Target, a polymerase nucleotidyl transferase domain-containing protein (possibly just one domain of it): MRLKTSKRGIKEIEYLLPKIKQHMVDTYGGRLESVVLFGSFAKNNATSGSDIDIAIILKGDVNTSREIDRIIGFISDTGLEHDELISILPVSSDDIDNSAWPLYKSLREEGVAI

Starting nanobody (VHH): QVQLVESGGGSVQAGGSLRLSCAASGRTDSLHAMAWFRQAPGKERENVAVIILGNGVTYYAESVKGRFTISRDNAKNTVYLQMNSLKPEDTAVYYCAAKKRWLVPPDDPNGYDYWGQGTQVTVSS

Predicted structure:
């Protein structure tokens, strides 16, 4: 069996990351603790159909639906403009350090703050 | 808790190569990334290269892309910086650094918890 597609990584989307970071800074201000790339792009193992996985680490309680609603317009527009799929994971800073969930462990170990 | 020891510095002519090594010892299992920084006289310390330890992904300063390569040997807890096509402007003290704080960008020196003593690299024209 032969793989025909090149793997993609952070270099292929590096041009886009400052735009995503700046929007989160503008939206959340001091509540924003960090913006973190994770998933297949952070591992240099993305394919053409892979999402750009972004965690936004926020101080205080986080309601995932509310935070996504706040930013989905920007994310959808930016994804369409650049022919990329952008997936956002809002996370409370309290949860990320203390959680044993495999996703949060992977985020801590392999995530790249931007 | 983590000790970093650099080696491999020295003097070379422009166009030459050097390989720096950084041996890490102690509680290295909690580290998120290791990096090389450099500081020329009168200038701020700047990031040169980063390696993320969980997946091996690397980052480089624009001024060294294509000339420098960061790598590691997990069996020896050693990180290397291969420096090719050296220029006089690469002259600096080079520092190995390691970080636990993964929420700070990897090119920010303030995010690094452990630092080596530094090794001098001098490139003459």
């Amino acid at each position: 069996m032969r793989l025909k597609t090149s793997k993609r990584g952070i270099k292929e989307i590096e041009y886009l990351l400052p735009k995503i970071k700046q929007h989160m800074v503008d939206t959340y201000g001091g509540r924003l603790e960090s913006v973190v790339l994770f998933g297949s792009f952070a591992k240099n193992n993305a394919t053409s159909g892979s999402d750009i996985d972004i965690a936004i680490i926020l101080k205080g309680d986080v309601n995932t639906s509310r935070e996504i609603d706040r930013i989905i317009g920007f994310i959808s527009d930016t994804g369409l403009e650049h022919d990329e799929l952008i997936s956002i994971l809002p996370v409370s800073s309290d949860d990320i350090d203390n959680s044993a969930w495999p996703l949060y462990k992977s985020l801590r170990e392999e995530g790249v703050a931007i | 808790q983590v000790q970093l020891v650099e080696s491999g510095g020295g003097s070379v002519q422009a166009g030459g190569s050097l390989r720096l090594s950084c041996a890490a010892s102690g509680r290295t299992d909690s580290l998120h990334a290791m990096a090389w920084f450099r500081q020329a006289p009168g200038k701020e310390r700047e990031n040169v290269a980063v390696i993320i330890l969980g997946n091996g992904v690397t980052y480089y300063a624009e001024s060294v892309k294509g000339r420098f390569t960061i790598s590691r040997d997990n069996a020896k807890n050693t990180v290397y910086l291969q420096m090719n096509s050296l220029k006089p402007e690469d002259t600096a003290v080079y520092y190995c650094a390691a970080k636990k704080r993964w929420l700070v960008p990897p090119d920010d020196p303030n995010g690094y918890d452990y630092w080596g003593q530094g090794t001098q690299v001098t490139v003459s024209s």

The site covered the target's C-terminal stretch from L107 to I114, a neighbouring hydrophobic patch around V36 and I96, and a flank around I10 and A42. The nanobody's CDR1 met target R108 and G111, CDR2 lay along the flank and reached E110 and V112, and CDR3 set W102 against the patch. Numbering is sequential along each chain, not an antibody scheme, and all substitutions are in the binder. Every structure and binding effect here was computed rather than measured, and may be mistaken. Each design was built on the best one so far, the incumbent.

The first design was N55→A/V57→A/Y59→L, all in CDR2. N55 had hydrogen-bonded to the backbone of target A42 and touched E110, V57 had rested on target K43, and Y59 on target I10 and V112. The variant was predicted to bind more strongly than the start and became the incumbent. A55 sat against target K43 and E110, A57 only grazed the surface, and L59 kept I10. Smaller side chains may have let the loop settle better, though no single substitution can be credited.

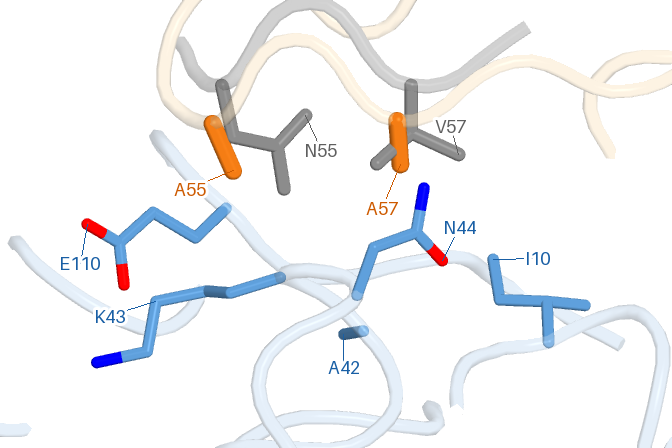
N55→A/V57→A beside target I10, A42, K43, N44 and E110, with old side chains gray, new ones orange and target residues blue. Throughout, dashed lines are the polar contacts of just the one model drawn; some don't hold up in repeat predictions, and the text doesn't count them.

I52→R/A55→V/P106→Y changed I52, which lay against target E110 and V112, A55, next to target K43 and E110, and P106, also on V112. In silico, affinity declined sharply relative to the incumbent. The variant could not be placed reliably, so its contacts are unknown. All three side chains grew, and crowding near target V112 is one possibility.

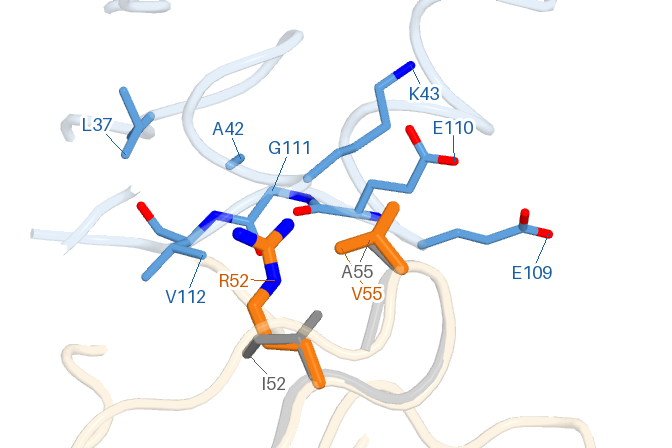
I52→R/A55→V laid onto the earlier pose, near target K43, E110 and V112.

P106→T alone replaced the CDR3 proline resting on target V112. It seemed to help predicted binding and was carried forward. T106 made a backbone-to-backbone hydrogen bond with target A113. Proline has no amide hydrogen to donate, so freeing that backbone plausibly explains the gain. Binder L59 also reached target V112 and binder E62 moved away from the like-charged target E14, while binder P105 lost contact with A113.

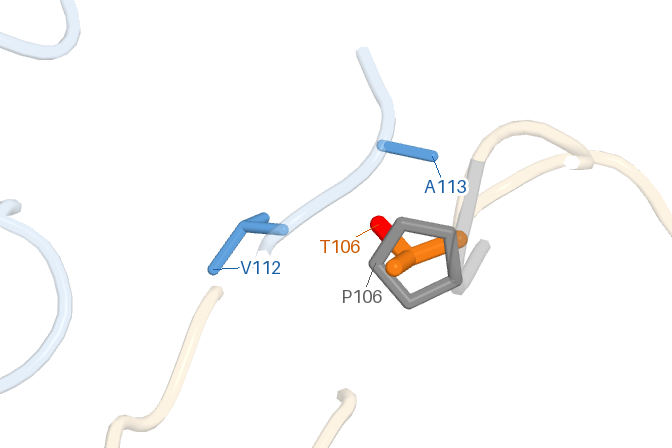
P106→T beside target V112 and A113.

In A57→S/L59→N/P105→I, the old A57 had brushed target I10, A42 and N44, L59 had covered I10 and V112, and P105 had leaned on target I114. Affinity probably sank far below the incumbent's. No dependable binding geometry emerged. Asparagine is a poor match for two aliphatic partners, but losing the proline could have mattered as much.

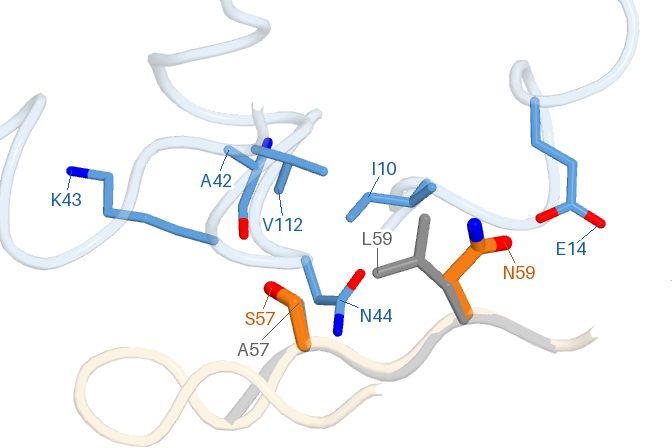
A57→S/L59→N laid onto the earlier pose, near target I10, A42, N44 and V112.

H32→Y/L59→Y/T106→I touched all three CDRs. H32 had hydrogen-bonded to the backbone of target R108 and G111, L59 had contacted target I10 and V112, and T106 had paired with target A113. The complex was likely much looser than the incumbent's. Its arrangement was uncertain, though tyrosine could hardly have reproduced the spacing of histidine's bonds.

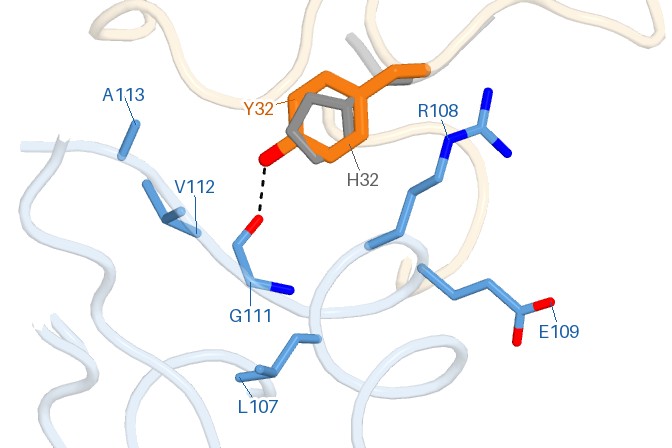
H32→Y beside target R108, G111 and A113.

A55→N/P105→D/T106→F restored the original asparagine beside target K43 and E110 and replaced the CDR3 pair facing target I114 and A113. By the model's reckoning, this was a far weaker binder than the incumbent. There was no trustworthy structure to read. Putting a charge where proline had met an isoleucine may have contributed.

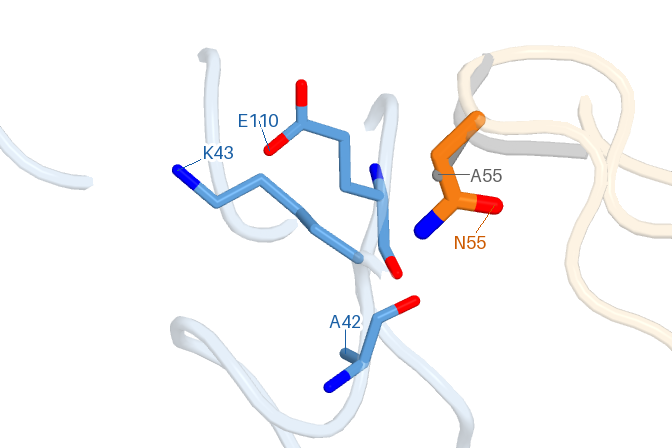
A55→N laid onto the earlier pose, near target A42, K43 and E110.

For S30→K/L59→V/P105→M, the prior contacts were a slight one from S30 to target R108, L59 on target I10 and V112, and P105 on target I114. The variant was predicted to bind much less strongly than the incumbent. K30 made a backbone hydrogen bond to R108, V59 only skimmed its two partners, and M105 still met I114. These contacts hardly explain so large a drop; CDR3 may have missed proline's rigidity.

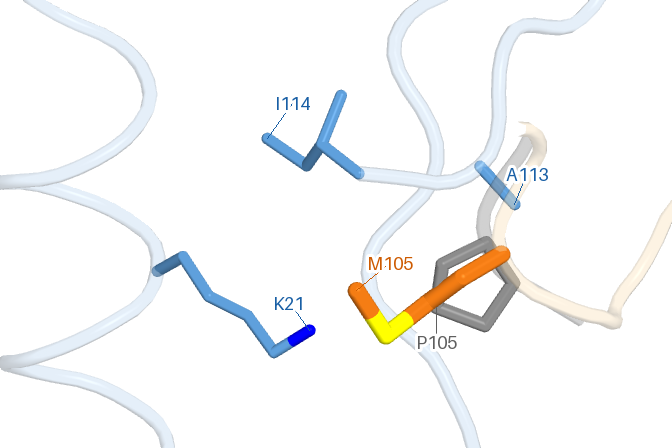
P105→M beside target K21, A113 and I114.

H32→Y/A55→V/P105→A altered the histidine bonded to target R108 and G111, the alanine by target K43 and E110, and the proline on target I114. Computed affinity fell well below the incumbent's. Y32 bonded to the backbone of target G111 and A113, giving up R108. V55 kept only E110, binder I52 lost E110, and A105 made just glancing contacts. Binder T106 gained another bond to A113, apparently too little to offset those losses.

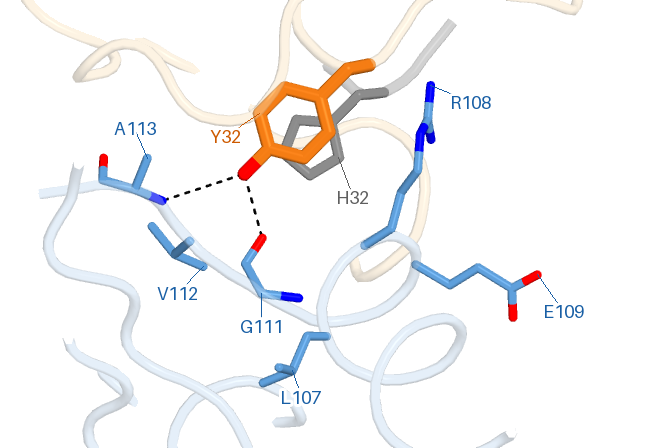
H32→Y beside target R108, G111, V112 and A113.

Next came S30→K/I52→L/L59→Y. S30 had grazed target R108, I52 had sat on target E110 and V112, and L59 on I10 and V112. The set seemed to hurt predicted binding badly, and the model found no convincing placement. Leucine branches differently from isoleucine, which could matter in a close fit, but that effect was not isolated.

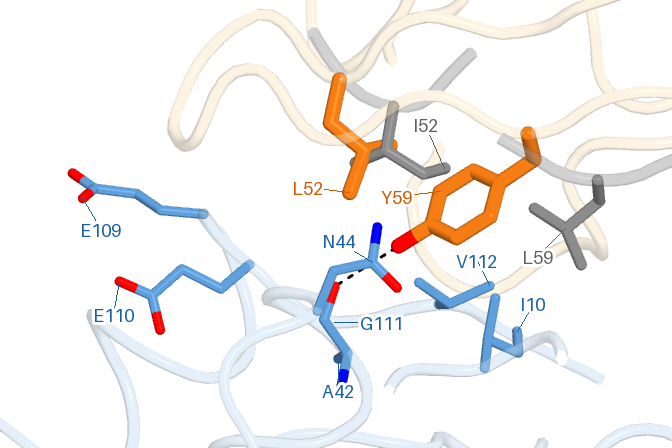
I52→L/L59→Y beside target I10, E110 and V112.

In G54→T/L59→V/L103→Y, G54 had shared a backbone hydrogen bond with target E109, L59 had covered target I10 and V112, and L103 had bonded through its backbone to target S34 while contacting S34 and I96. Affinity probably rose above the incumbent's, and this design took its place.

T54 rested against target E109, and the backbone bond to E109 passed to binder A55, which left K43. Y103 kept the S34 bond and the I96 contact, while V59 touched its partners only lightly. In CDR1, D29 gained a backbone bond to target R108 and H32 closed onto G111. The benefit may have come from this wider reseating. V59 had also appeared in a much weaker design, so it was no guarantee of improvement.

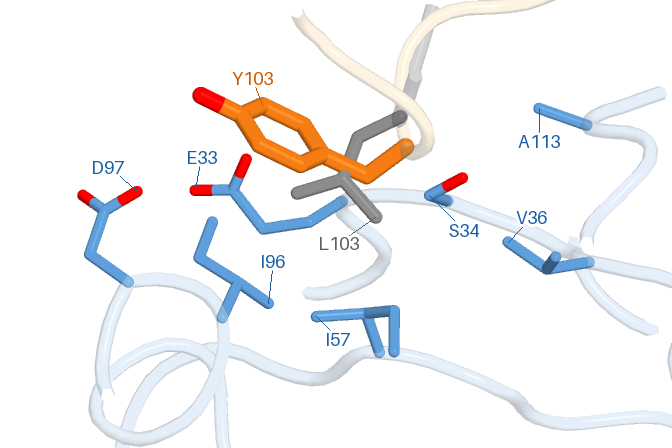
L103→Y beside target S34, V36, I96 and D97.

L31→G/Y103→D/P105→G removed a light contact with target R108, the ring on target I96 and the proline on target I114. The complex was likely far looser than the incumbent's, and its geometry was unresolved. Two glycines could have slackened the loops, and aspartate would have sat near the acidic target D97.

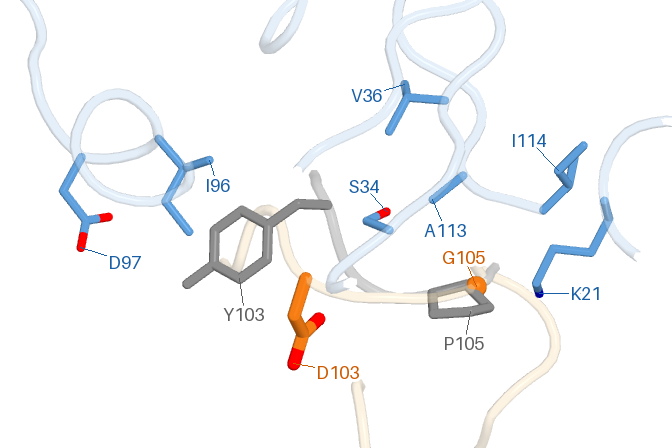
Y103→D/P105→G laid onto the earlier pose, near target S34, I96, D97 and I114.

With H32→S/T54→M/Y103→T, the residues replaced had engaged target R108 and G111, E109, and S34 and I96, respectively. The model rated it a much weaker binder than the incumbent and could not dock it with any certainty. Serine and threonine were perhaps too short to stand in for the two rings.

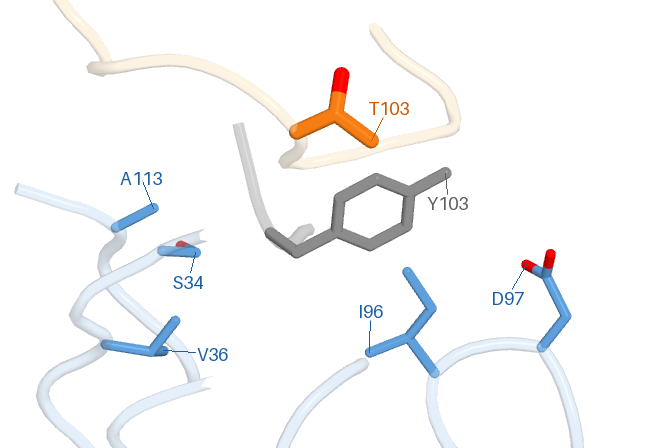
Y103→T laid onto the earlier pose, near target S34, V36 and I96.

L31→Y/T54→I/P105→I changed residues that had brushed target R108, leaned on target E109 and covered target I114. Predicted binding was far weaker than the incumbent's. No reliable contacts were available to explain it, although P105 had once again been removed.

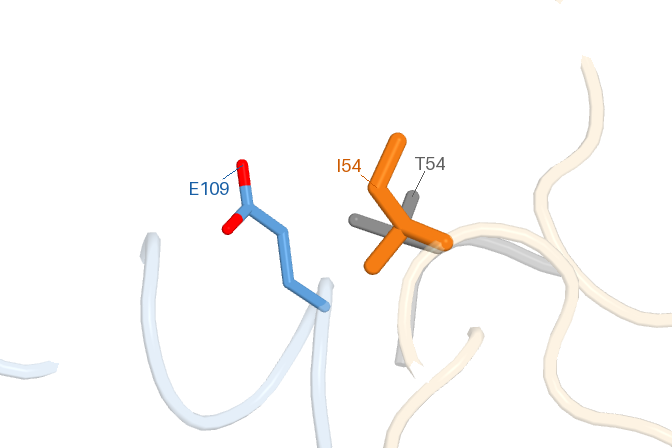
T54→I laid onto the earlier pose, next to target E109.

Y103→R, on its own, replaced the tyrosine that lay on target I96 and bonded through its backbone to target S34. In silico, affinity declined relative to the incumbent, clearly but not drastically. R103 kept the S34 bond, touched target S34 and I57, and formed salt bridges with target E33 and D97. However, the I96 contact went, binder D29 and S30 lost their bonds to target R108, H32 eased off G111, and binder E62 approached target E14. Exposed salt bridges often yield little, and these apparently did not repay the disturbance elsewhere.

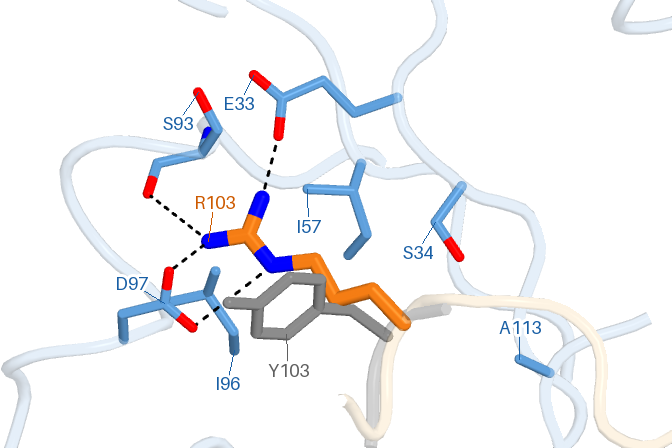
Y103→R beside target E33, S34, I57, I96 and D97.

Before I52→L/A55→M/T106→I, I52 had sat on target V112, A55 had paired with the backbone of target E109, and T106 had bonded to target A113 through both backbone and side chain. The changes seemed very harmful to predicted binding. L52 kept V112, and M55 reached target K43 but lost the E109 bond. I106 touched V112 and kept its backbone bond, but had no hydroxyl for the second. Binder D29 also lost its bond to R108, so the new nonpolar contacts appear not to have covered the missing hydrogen bonds.

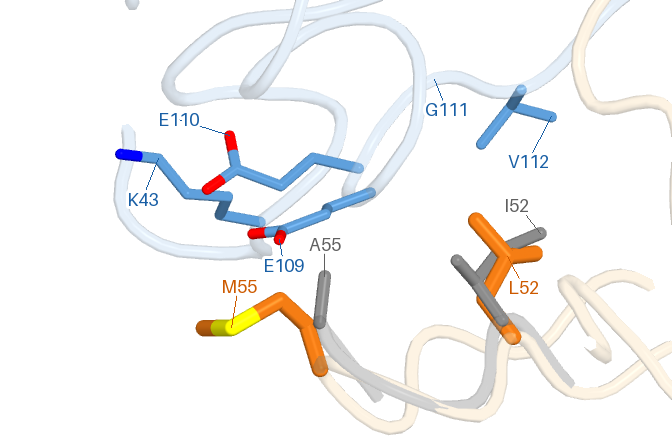
I52→L/A55→M beside target K43, E109, E110 and V112.

I52→T/V59→W/V104→F altered the contact with target V112 and two marginal ones, V59 by target I10 and V112 and V104 by target A113. Affinity probably dropped far beneath the incumbent's, with no credible bound arrangement. Light contact need not mean there is room for a large ring.

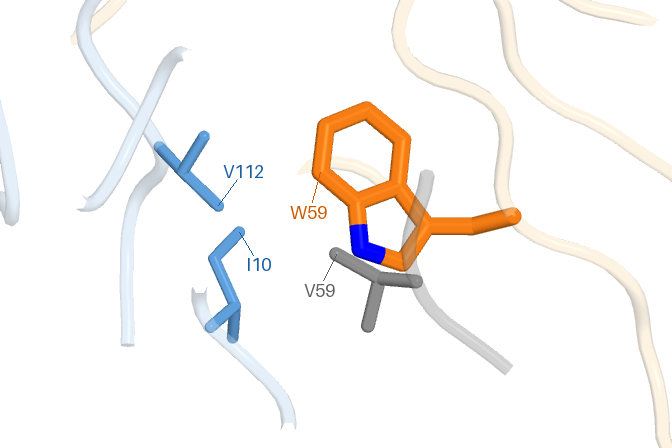
V59→W beside target I10 and V112.

D29→P/L31→D/Y103→P replaced two residues with backbone bonds, D29 to target R108 and Y103 to target S34, along with L31, which skimmed R108. The complex was likely much looser than the incumbent's. The structure was too uncertain to interpret, but prolines restrict the backbone and cannot donate hydrogen bonds, which may have upset both sites.

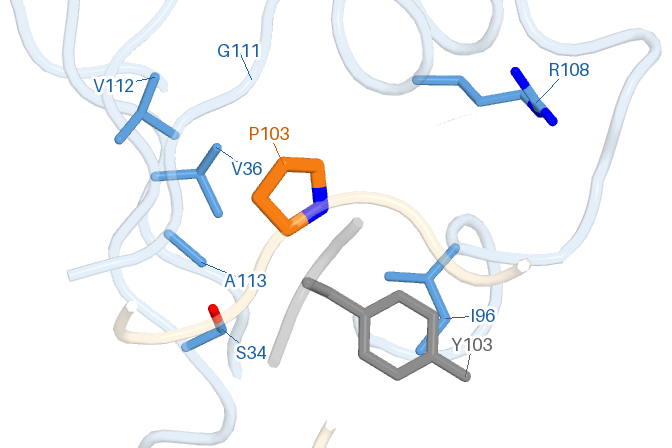
Y103→P laid onto the earlier pose, near target S34, V36 and I96.

In S30→I/A57→R/W102→Y, S30 had bonded through its backbone to target R108, A57 had grazed target I10, A42 and N44, and W102 had nestled among target V36, I57, I96, L107 and R108. The model judged this a far weaker binder than the incumbent, without settling on a placement. Tyrosine may have underfilled the pocket, or arginine may have crowded CDR2.

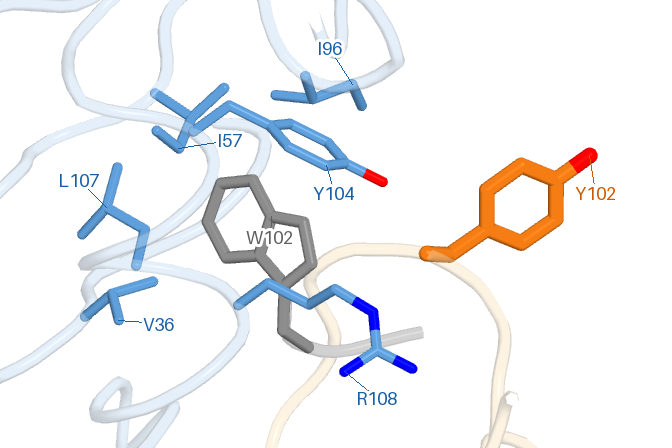
W102→Y laid onto the earlier pose, among target V36, I57, I96, L107 and R108.

I52→L/V59→A/Y103→H changed the residues on target V112, near target I10, and against target S34 and I96. The variant was predicted to bind much less strongly than the incumbent, and its contacts could not be established. Alanine and histidine both offered less nonpolar surface, a possible cause alongside the altered branching at 52.

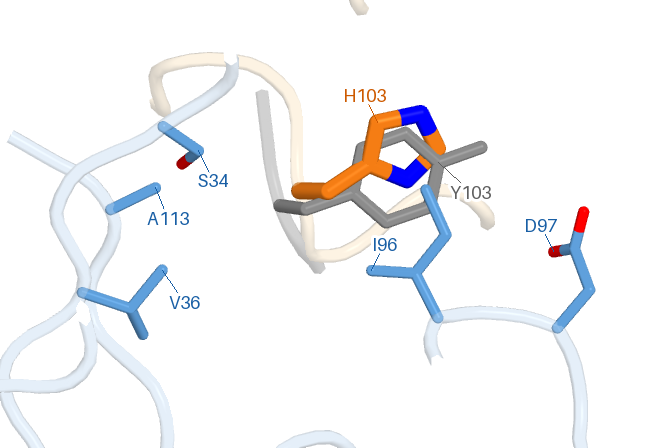
Y103→H laid onto the earlier pose, near target S34, I96 and D97.

The best design overall was the one produced by G54→T/L59→V/L103→Y: QVQLVESGGGSVQAGGSLRLSCAASGRTDSLHAMAWFRQAPGKERENVAVIILTAGATVYAESVKGRFTISRDNAKNTVYLQMNSLKPEDTAVYYCAAKKRWYVPTDDPNGYDYWGQGTQVTVSS

Relative to the start it carried G54→T/N55→A/V57→A/Y59→V/L103→Y/P106→T. It was predicted to bind far better, with a confidently modelled interface that also included a salt bridge from framework K65 to target E14.

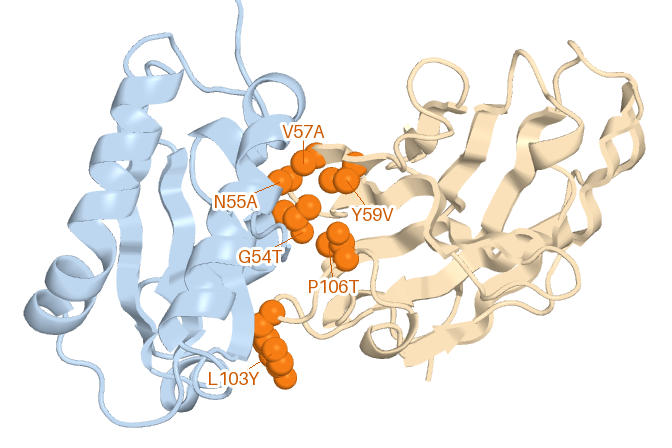
The whole final complex, target pale blue and binder pale orange, with side chains that differ from the start as orange spheres.

For this target, the predictions favor a hydrophobic anchor plus hydrogen bonds along the C-terminal stretch. Binder W102 filled the pocket formed by target V36, I57, I96, L107 and R108, with Y103 covering I96 and bonding to S34. Binder D29, S30 and H32 held target R108 and G111, A55 paired with E109, and T106 bonded twice to A113. The firmest lessons, from single substitutions, are threonine over proline at 106 and tyrosine over arginine at 103.

The rest is less certain because the changes came in groups. The predictions favor isoleucine at binder 52 against target V112, proline at 105 against I114, histidine at 32, and compact side chains at 54, 55, 57 and 59. They argue against adding bulk to CDR2, shrinking the rings at 102 and 103, and gaining salt bridges or nonpolar contacts at the expense of the hydrogen bonds to the target's C-terminal stretch.